# Design review: a minibinder against an AraC/XylS-type HTH protein

The target was an HTH araC/xylS-type domain-containing protein from Actinomycetota.

Target sequence: MRPTTNERREDLLREALEIMHAEHGTPLELDDIARRIATSRRHLQRVFRELHGEPFRTALTHIRLDRAAELLAEPSPVKIREVARRVGYQEPAQFAKAFRRRHGLVPSEYRERATASVSA

Starting binder sequence: MSKEELLGEFERFRRRVLREFKELARRIYRRLGKTEKVRDVVDVAHIYIVYALDDIEDEIKKLP

Predicted structure:
Amino acid sequence: MRPTTNERREDLLREALEIMHAEHGTPLELDDIARRIATSRRHLQRVFRELHGEPFRTALTHIRLDRAAELLAEPSPVKIREVARRVGYQEPAQFAKAFRRRHGLVPSEYRERATASVSA
Amino acid sequence: MSKEELLGEFERFRRRVLREFKELARRIYRRLGKTEKVRDVVDVAHIYIVYALDDIEDEIKKLP
Repeated sequence: MRPTTNERREDLLREALEIMHAEHGTPLELDDIARRIATSRRHLQRVFRELHGEPFRTALTHIRLDRAAELLAEPSPVKIREVARRVGYQEPAQFAKAFRRRHGLVPSEYRERATASVSA
Repeated sequence: MSKEELLGEFERFRRRVLREFKELARRIYRRLGKTEKVRDVVDVAHIYIVYALDDIEDEIKKLP
């Protein structure tokens, strides 16, 4: 059975996003993903732009920072340095700026607000 | 003083430092404007303060 061109493109995006969600904490490159899901880098770039609506690197940044926010909102004692490391940020300055731009608050304030509703 | 008492004292200090930094940041924004450059400088200082406080806590936790 042969998928339509649109079904093939949707499958490629889904497969790429699955890899990104599983491996966002690593130095993930578009070329490597394209190879793993049996497509070209150029074709996968086009799939992100046209179907997902944003470039690969932007999508990865959003996945990382959204996962960081989830970790910060847990009542976990995981330190902010470790949150940053888990989502693929090695430099504190880059993490702080990116997180604030994405979520409107620096990581420590985000955690404080998220856990304040459980006051006790 | 026990390790637990020292950790408690340190936690109160941590909260004070972060609260005072937030107040200073507000004054900085009022004087310099809340531009992206000024926000970046404050955000970077903030996370390094958090990291330094965490490092101190880690050393306290290593005490016997």

All structures and binding effects described here were predicted by computation, and none was measured.

## Round 1: D40Y

The D40Y variant was compared with the starting design, the first parent sequence, and its predicted binding was weaker. On the binder's second helix, D40 had rested against target K97 and formed salt bridges with target R100 and R101. Tyrosine kept only the K97 contact, and binder E36 also lost its bridges to those arginines. This basic patch appeared to favor an acidic partner.

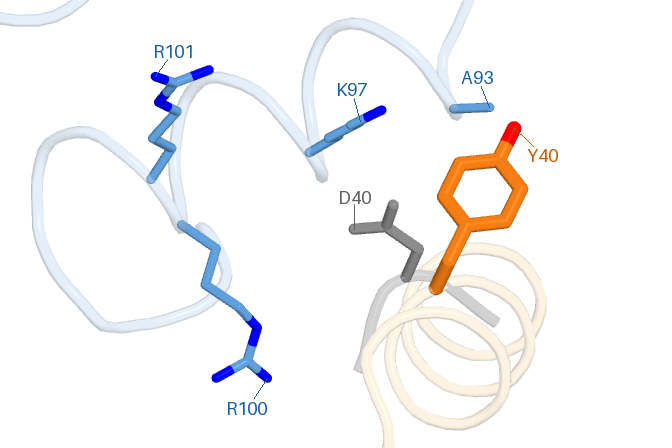
D40Y, with the old side chain in gray, the new one in orange, and target A93, K97, R100 and R101 in blue. The close-ups each come from a single predicted structure, whose polar contacts are dashed; some don't hold up in repeat predictions, and the text doesn't count them.

## Round 2: D40N and Y51W

Together, D40N and Y51W were expected to weaken binding greatly. Asparagine removed the charge facing the target arginines, while tryptophan enlarged a side chain that had lain against target I80, R81 and P92. The binder could not be placed reliably, and the two effects could not be separated.

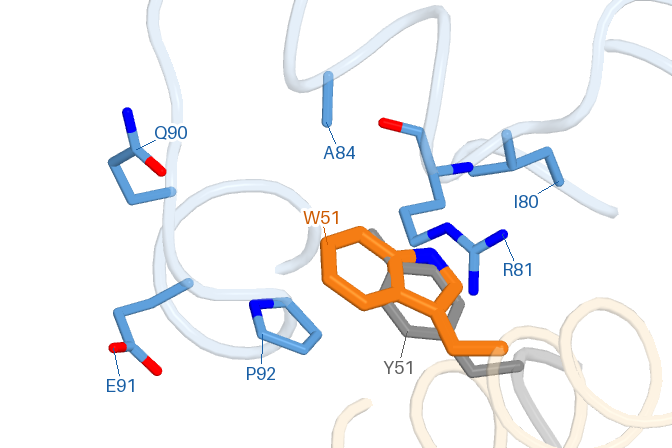
Y51W among target residues including I80, R81 and P92.

## Round 3: V44F

After V44F, the binder was predicted to bind far more loosely. V44 had sat midway along the second helix against target A93 and K97. An aromatic ring may have fitted poorly there, but no dependable complex emerged to confirm it.

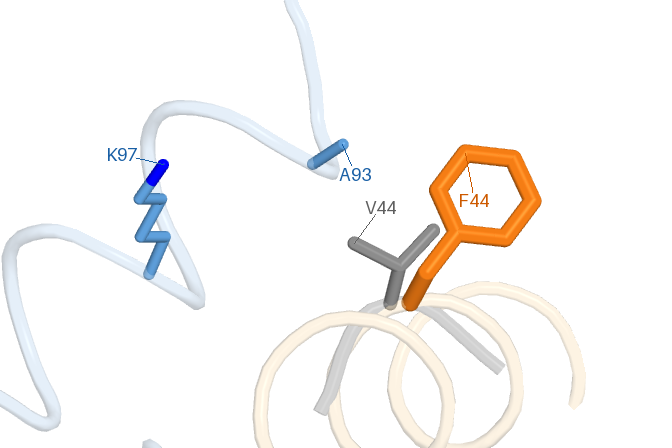
V44F beside target A93 and K97.

## Round 4: E23R and D40P

The form carrying E23R and D40P gripped the target much less tightly in the model. Position 23, on the binder's first helix, made no lasting target contact before or after. P40 lost the aspartate's contacts, and binder E36 lost its salt bridges. Proline, which removed a charge and tends to distort helices, was the likelier cause, though it was not tested alone.

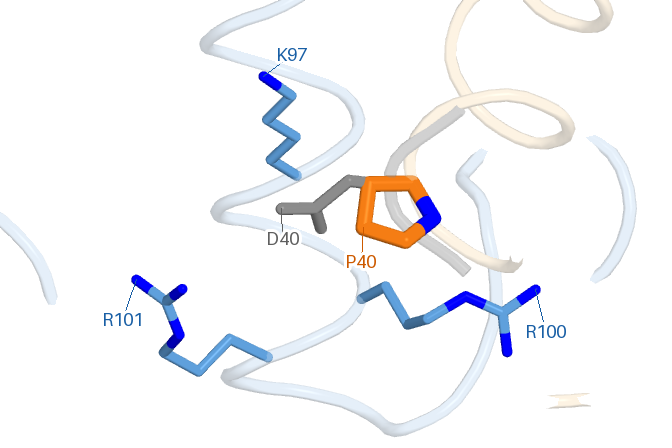
D40P with target K97, R100 and R101.

## Round 5: I47Y and Y51I

Set against the parent sequence, the variant with I47Y and Y51I was far inferior in computed binding. Binder I47 had nestled among target I80, P92 and A96, with Y51 a helical turn away. Tyrosine may have been too large or polar for that hydrophobic site, but the bound arrangement was too uncertain to tell.

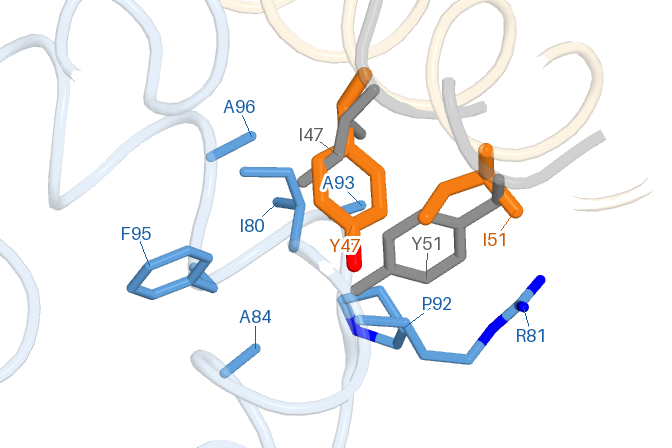
I47Y and Y51I near target I80, R81, P92, F95 and A96.

## Round 6: Y48L and Y51I

Y48L with Y51I was expected to weaken binding. Binder Y48 had touched target P92, whereas leucine found no steady partner. Isoleucine at binder position 51 retained target P92 but lost I80 and R81. Aromatic rings often stack well on proline, and removing both probably left this surface poorly covered.

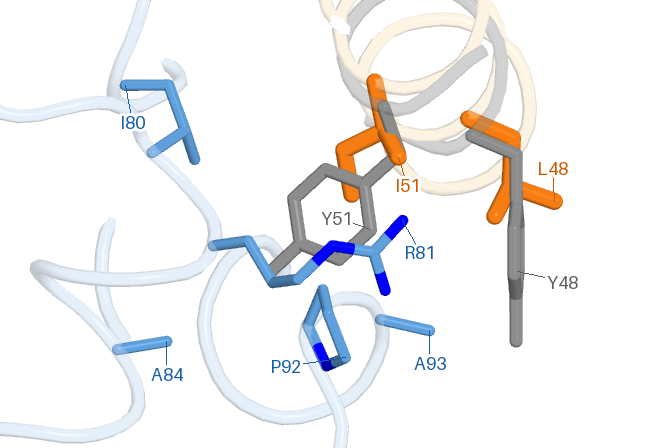
Y48L and Y51I with target I80, R81, A84, P92 and A93.

## Round 7: R39M and Y51I

After R39M and Y51I, the binder was predicted to bind more tightly, and this variant became the parent sequence. Binder R39 had placed a positive charge beside target R100; methionine preserved the packing without the repulsion. I51 touched target R81 and P92 but not I80, and binder Y48 gained contact with target A93. Relief of repulsion was a plausible explanation, although neither mutation was isolated.

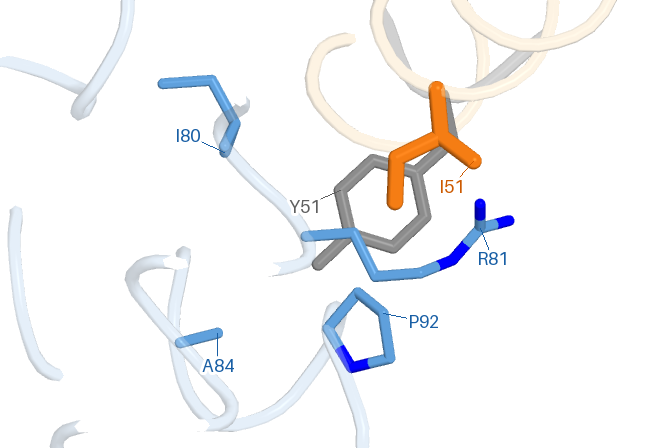
Y51I beside target I80, R81, A84 and P92.

## Round 8: D43A

The D43A form held the target more tightly in the model and was carried forward. D43 had contacted target V106 and formed a salt bridge with target R100. Alanine instead met target A96, while binder I47 reached target F95 and binder E36 lost its bridge to target R101. The small, helix-favoring residue may have seated the helix better, outweighing the lost charge pairs.

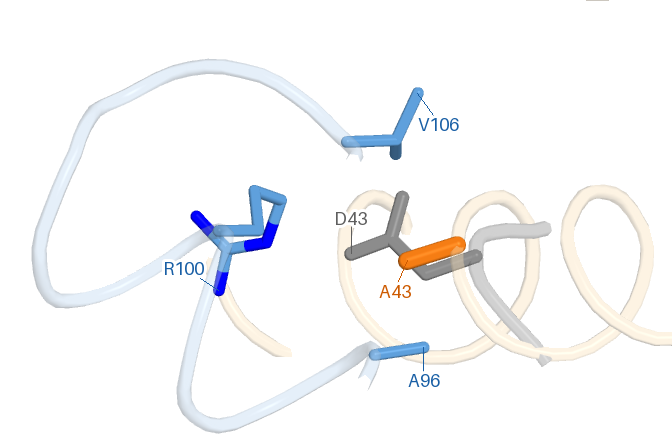
D43A with target A96, R100 and V106.

## Round 9: M39Q

The M39Q variant was indistinguishable from the parent sequence in predicted binding, so M39 stayed. Glutamine still lay against target R100 and added a hydrogen bond to it. That bond perhaps did little more than replace bonds to water.

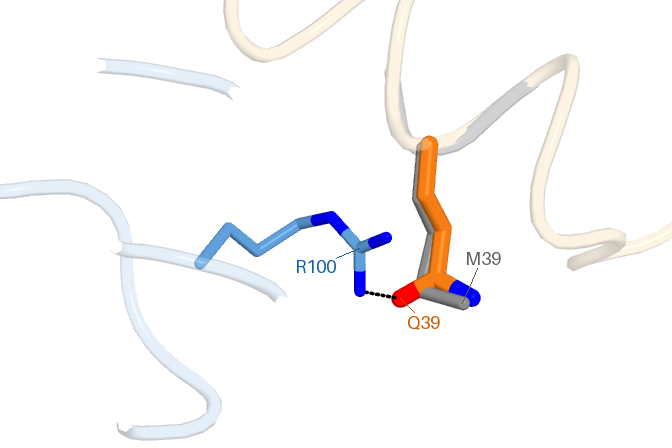
M39Q next to target R100.

## Round 10: D40Q and D58N

D40Q and D58N were expected to weaken binding sharply. Q40 kept contact with target K97 but lost the bridges to R100 and R101. Near the end of the same binder helix, N58 let go of target K79, which paired with binder E57 instead. Losing acids opposite basic residues probably hurt, though each mutation's share was unknown.

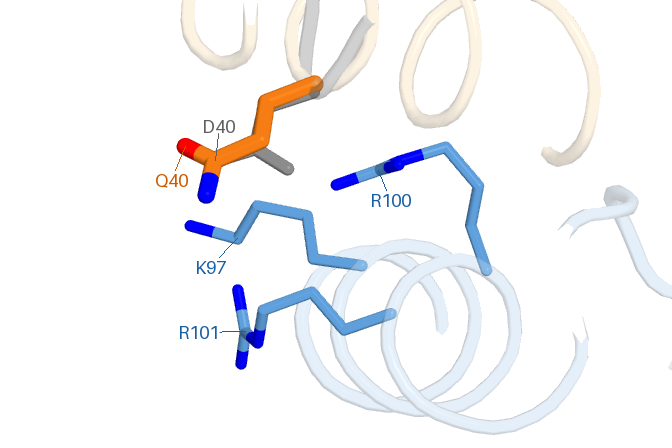
D40Q with target K97, R100 and R101.

## Round 11: I51W

After I51W, the modelled binding was looser. Tryptophan kept the contacts with target R81 and P92 and added a backbone hydrogen bond with R81. However, binder I47 lost target I80, and binder Y48 lost target A93, suggesting that the large ring disturbed its neighbors' packing.

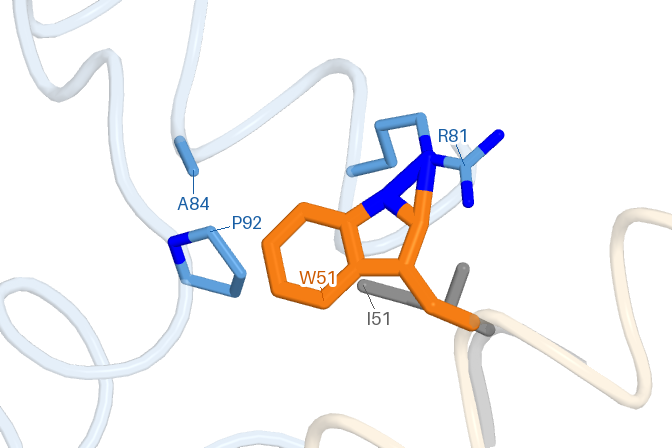
I51W beside target R81, A84 and P92.

## Round 12: E36G and I47K

The form with E36G and I47K had a far weaker predicted grip. No trustworthy placement was obtained. In the parent sequence, E36 had paired with target R100, and I47 had contacted target I80, P92, F95 and A96. A charge in that hydrophobic site could have been costly, as could exchanging an acid for flexible glycine.

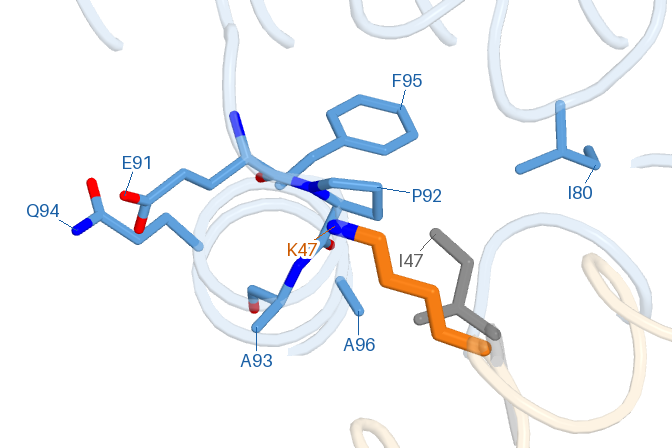
I47K laid onto the earlier design's pose, near target I80, P92, F95 and A96.

## Round 13: A43W and I47A

Compared with the parent sequence, the variant with A43W and I47A had much poorer computed binding. Both binder positions had touched target A96. Tryptophan may have crowded that spot while alanine left the adjoining hydrophobic site unfilled, but the variant's position on the target remained unresolved.

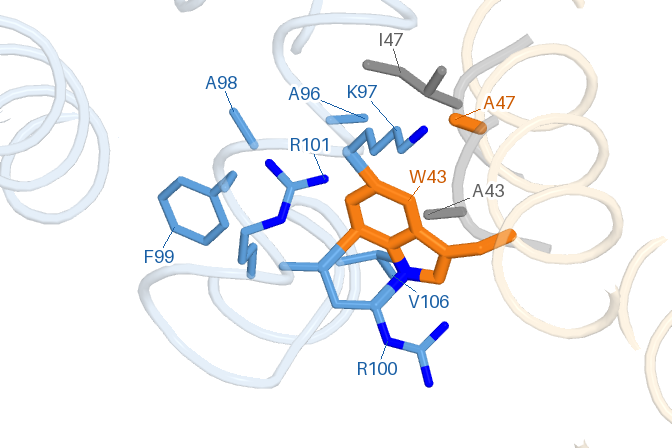
A43W and I47A with target residues including A96, K97, R100 and V106.

## Round 14: M39D and Y48M

M39D with Y48M was expected to reduce binding. D39 gained a salt bridge to target R100, and binder E36 regained its bridge to target R101. Meanwhile, M48 kept target A93 but lost P92, and binder I47 lost target F95. The added charge pairs apparently failed to offset the lost packing.

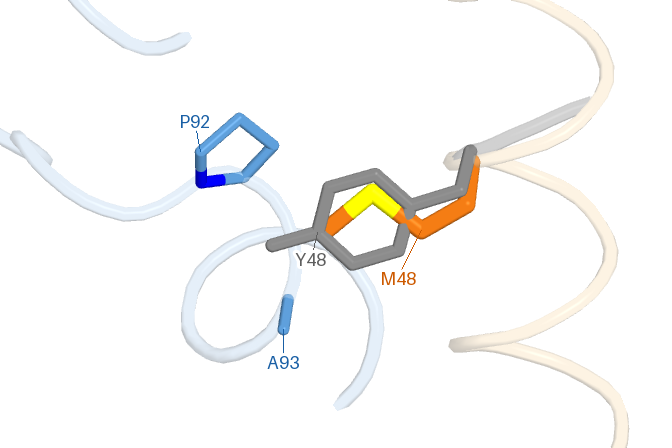
Y48M beside target P92 and A93.

## Round 15: D40Y

After D40Y, this time in the updated parent sequence, the binder was predicted to bind much more loosely. Tyrosine lay against target K97 and R100 and hydrogen-bonded to R101, but the aspartate's salt bridges were gone. Binder A43 and I47 also lost target A96 and F95, respectively, so the ring seemed to cost both charge pairing and close fit.

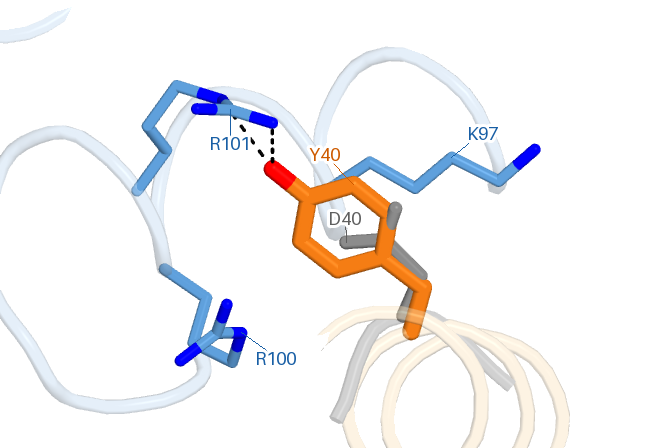
D40Y with target K97, R100 and R101.

## Round 16: H46N and I51Y

The form carrying H46N and I51Y gripped the target more tightly in the model and became the parent sequence. N46 kept the histidine's contact with target V106 and hydrogen bond to S108, but no longer touched E109. The restored Y51 recovered target I80 alongside R81 and P92, while binder Y48 lost target A93. Broader coverage by tyrosine may have helped, but its effect could not be separated from that of H46N.

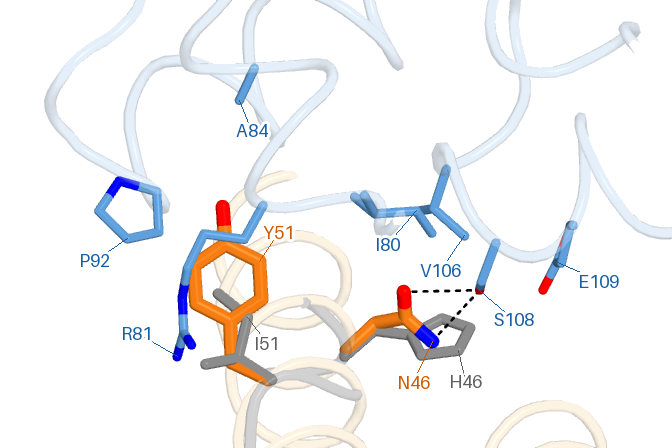
H46N and I51Y near target I80, R81, P92, V106, S108 and E109.

## Round 17: V44W and Y48W

The variant with V44W and Y48W fell below the parent sequence in predicted binding. W44 retained target A93 but lost K97, and W48 still touched target P92. Binder E36 regained its bridge to target R101, but binder I47 lost target I80. The added bulk may have shifted the helix on the hydrophobic surface.

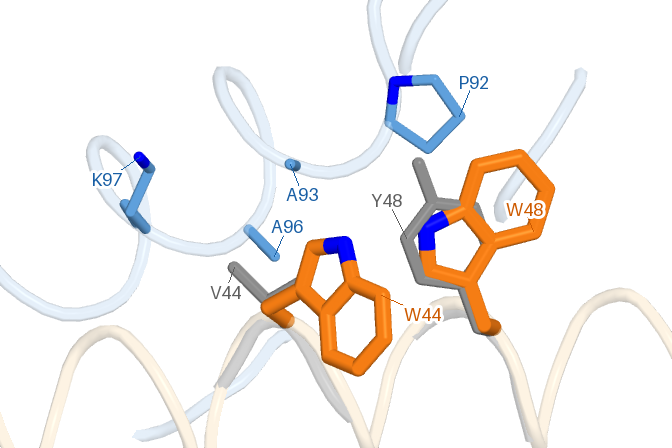
V44W and Y48W with target P92, A93, A96 and K97.

## The final design: R39M, D43A and H46N

The best design came from round 16 and was predicted to bind far better than the start, with a confidently modelled interface.

Final binder sequence: MSKEELLGEFERFRRRVLREFKELARRIYRRLGKTEKVMDVVAVANIYIVYALDDIEDEIKKLP

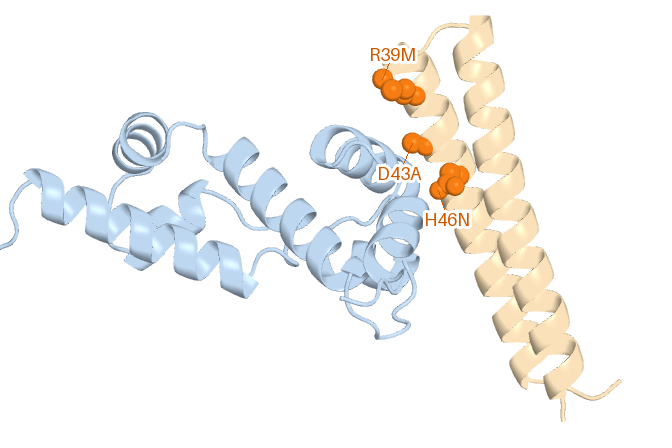
The final complex, with the target in pale blue, the binder in pale orange and the side chains that differ from the start as orange spheres.

## What the target wanted from a binder

The predictions favored a helix with a hydrophobic center and acidic flanks. At the center, binder I47 covered target I80, P92, F95 and A96, supported by compact A43, V44 and V50 and by tyrosines at 48 and 51. Every variant replacing I47 fared much worse, although each carried a second mutation.

On one flank, binder D40 paired with target R100 and R101, and binder E36 with R100. On the other, binder D54, D55 and D58 met target K79 and R81, though these acids were little explored. Neutral methionine or glutamine suited binder position 39, and polar N46 hydrogen-bonded to target S108. From the first helix, binder K22 reached target E109 and E112 in the final model but was never varied.

The predictions disfavored replacing D40, putting aromatic rings at 44 and enlarging 51 to tryptophan. Extra hydrogen bonds or salt bridges brought no predicted gain when the packing around binder I47 was disturbed.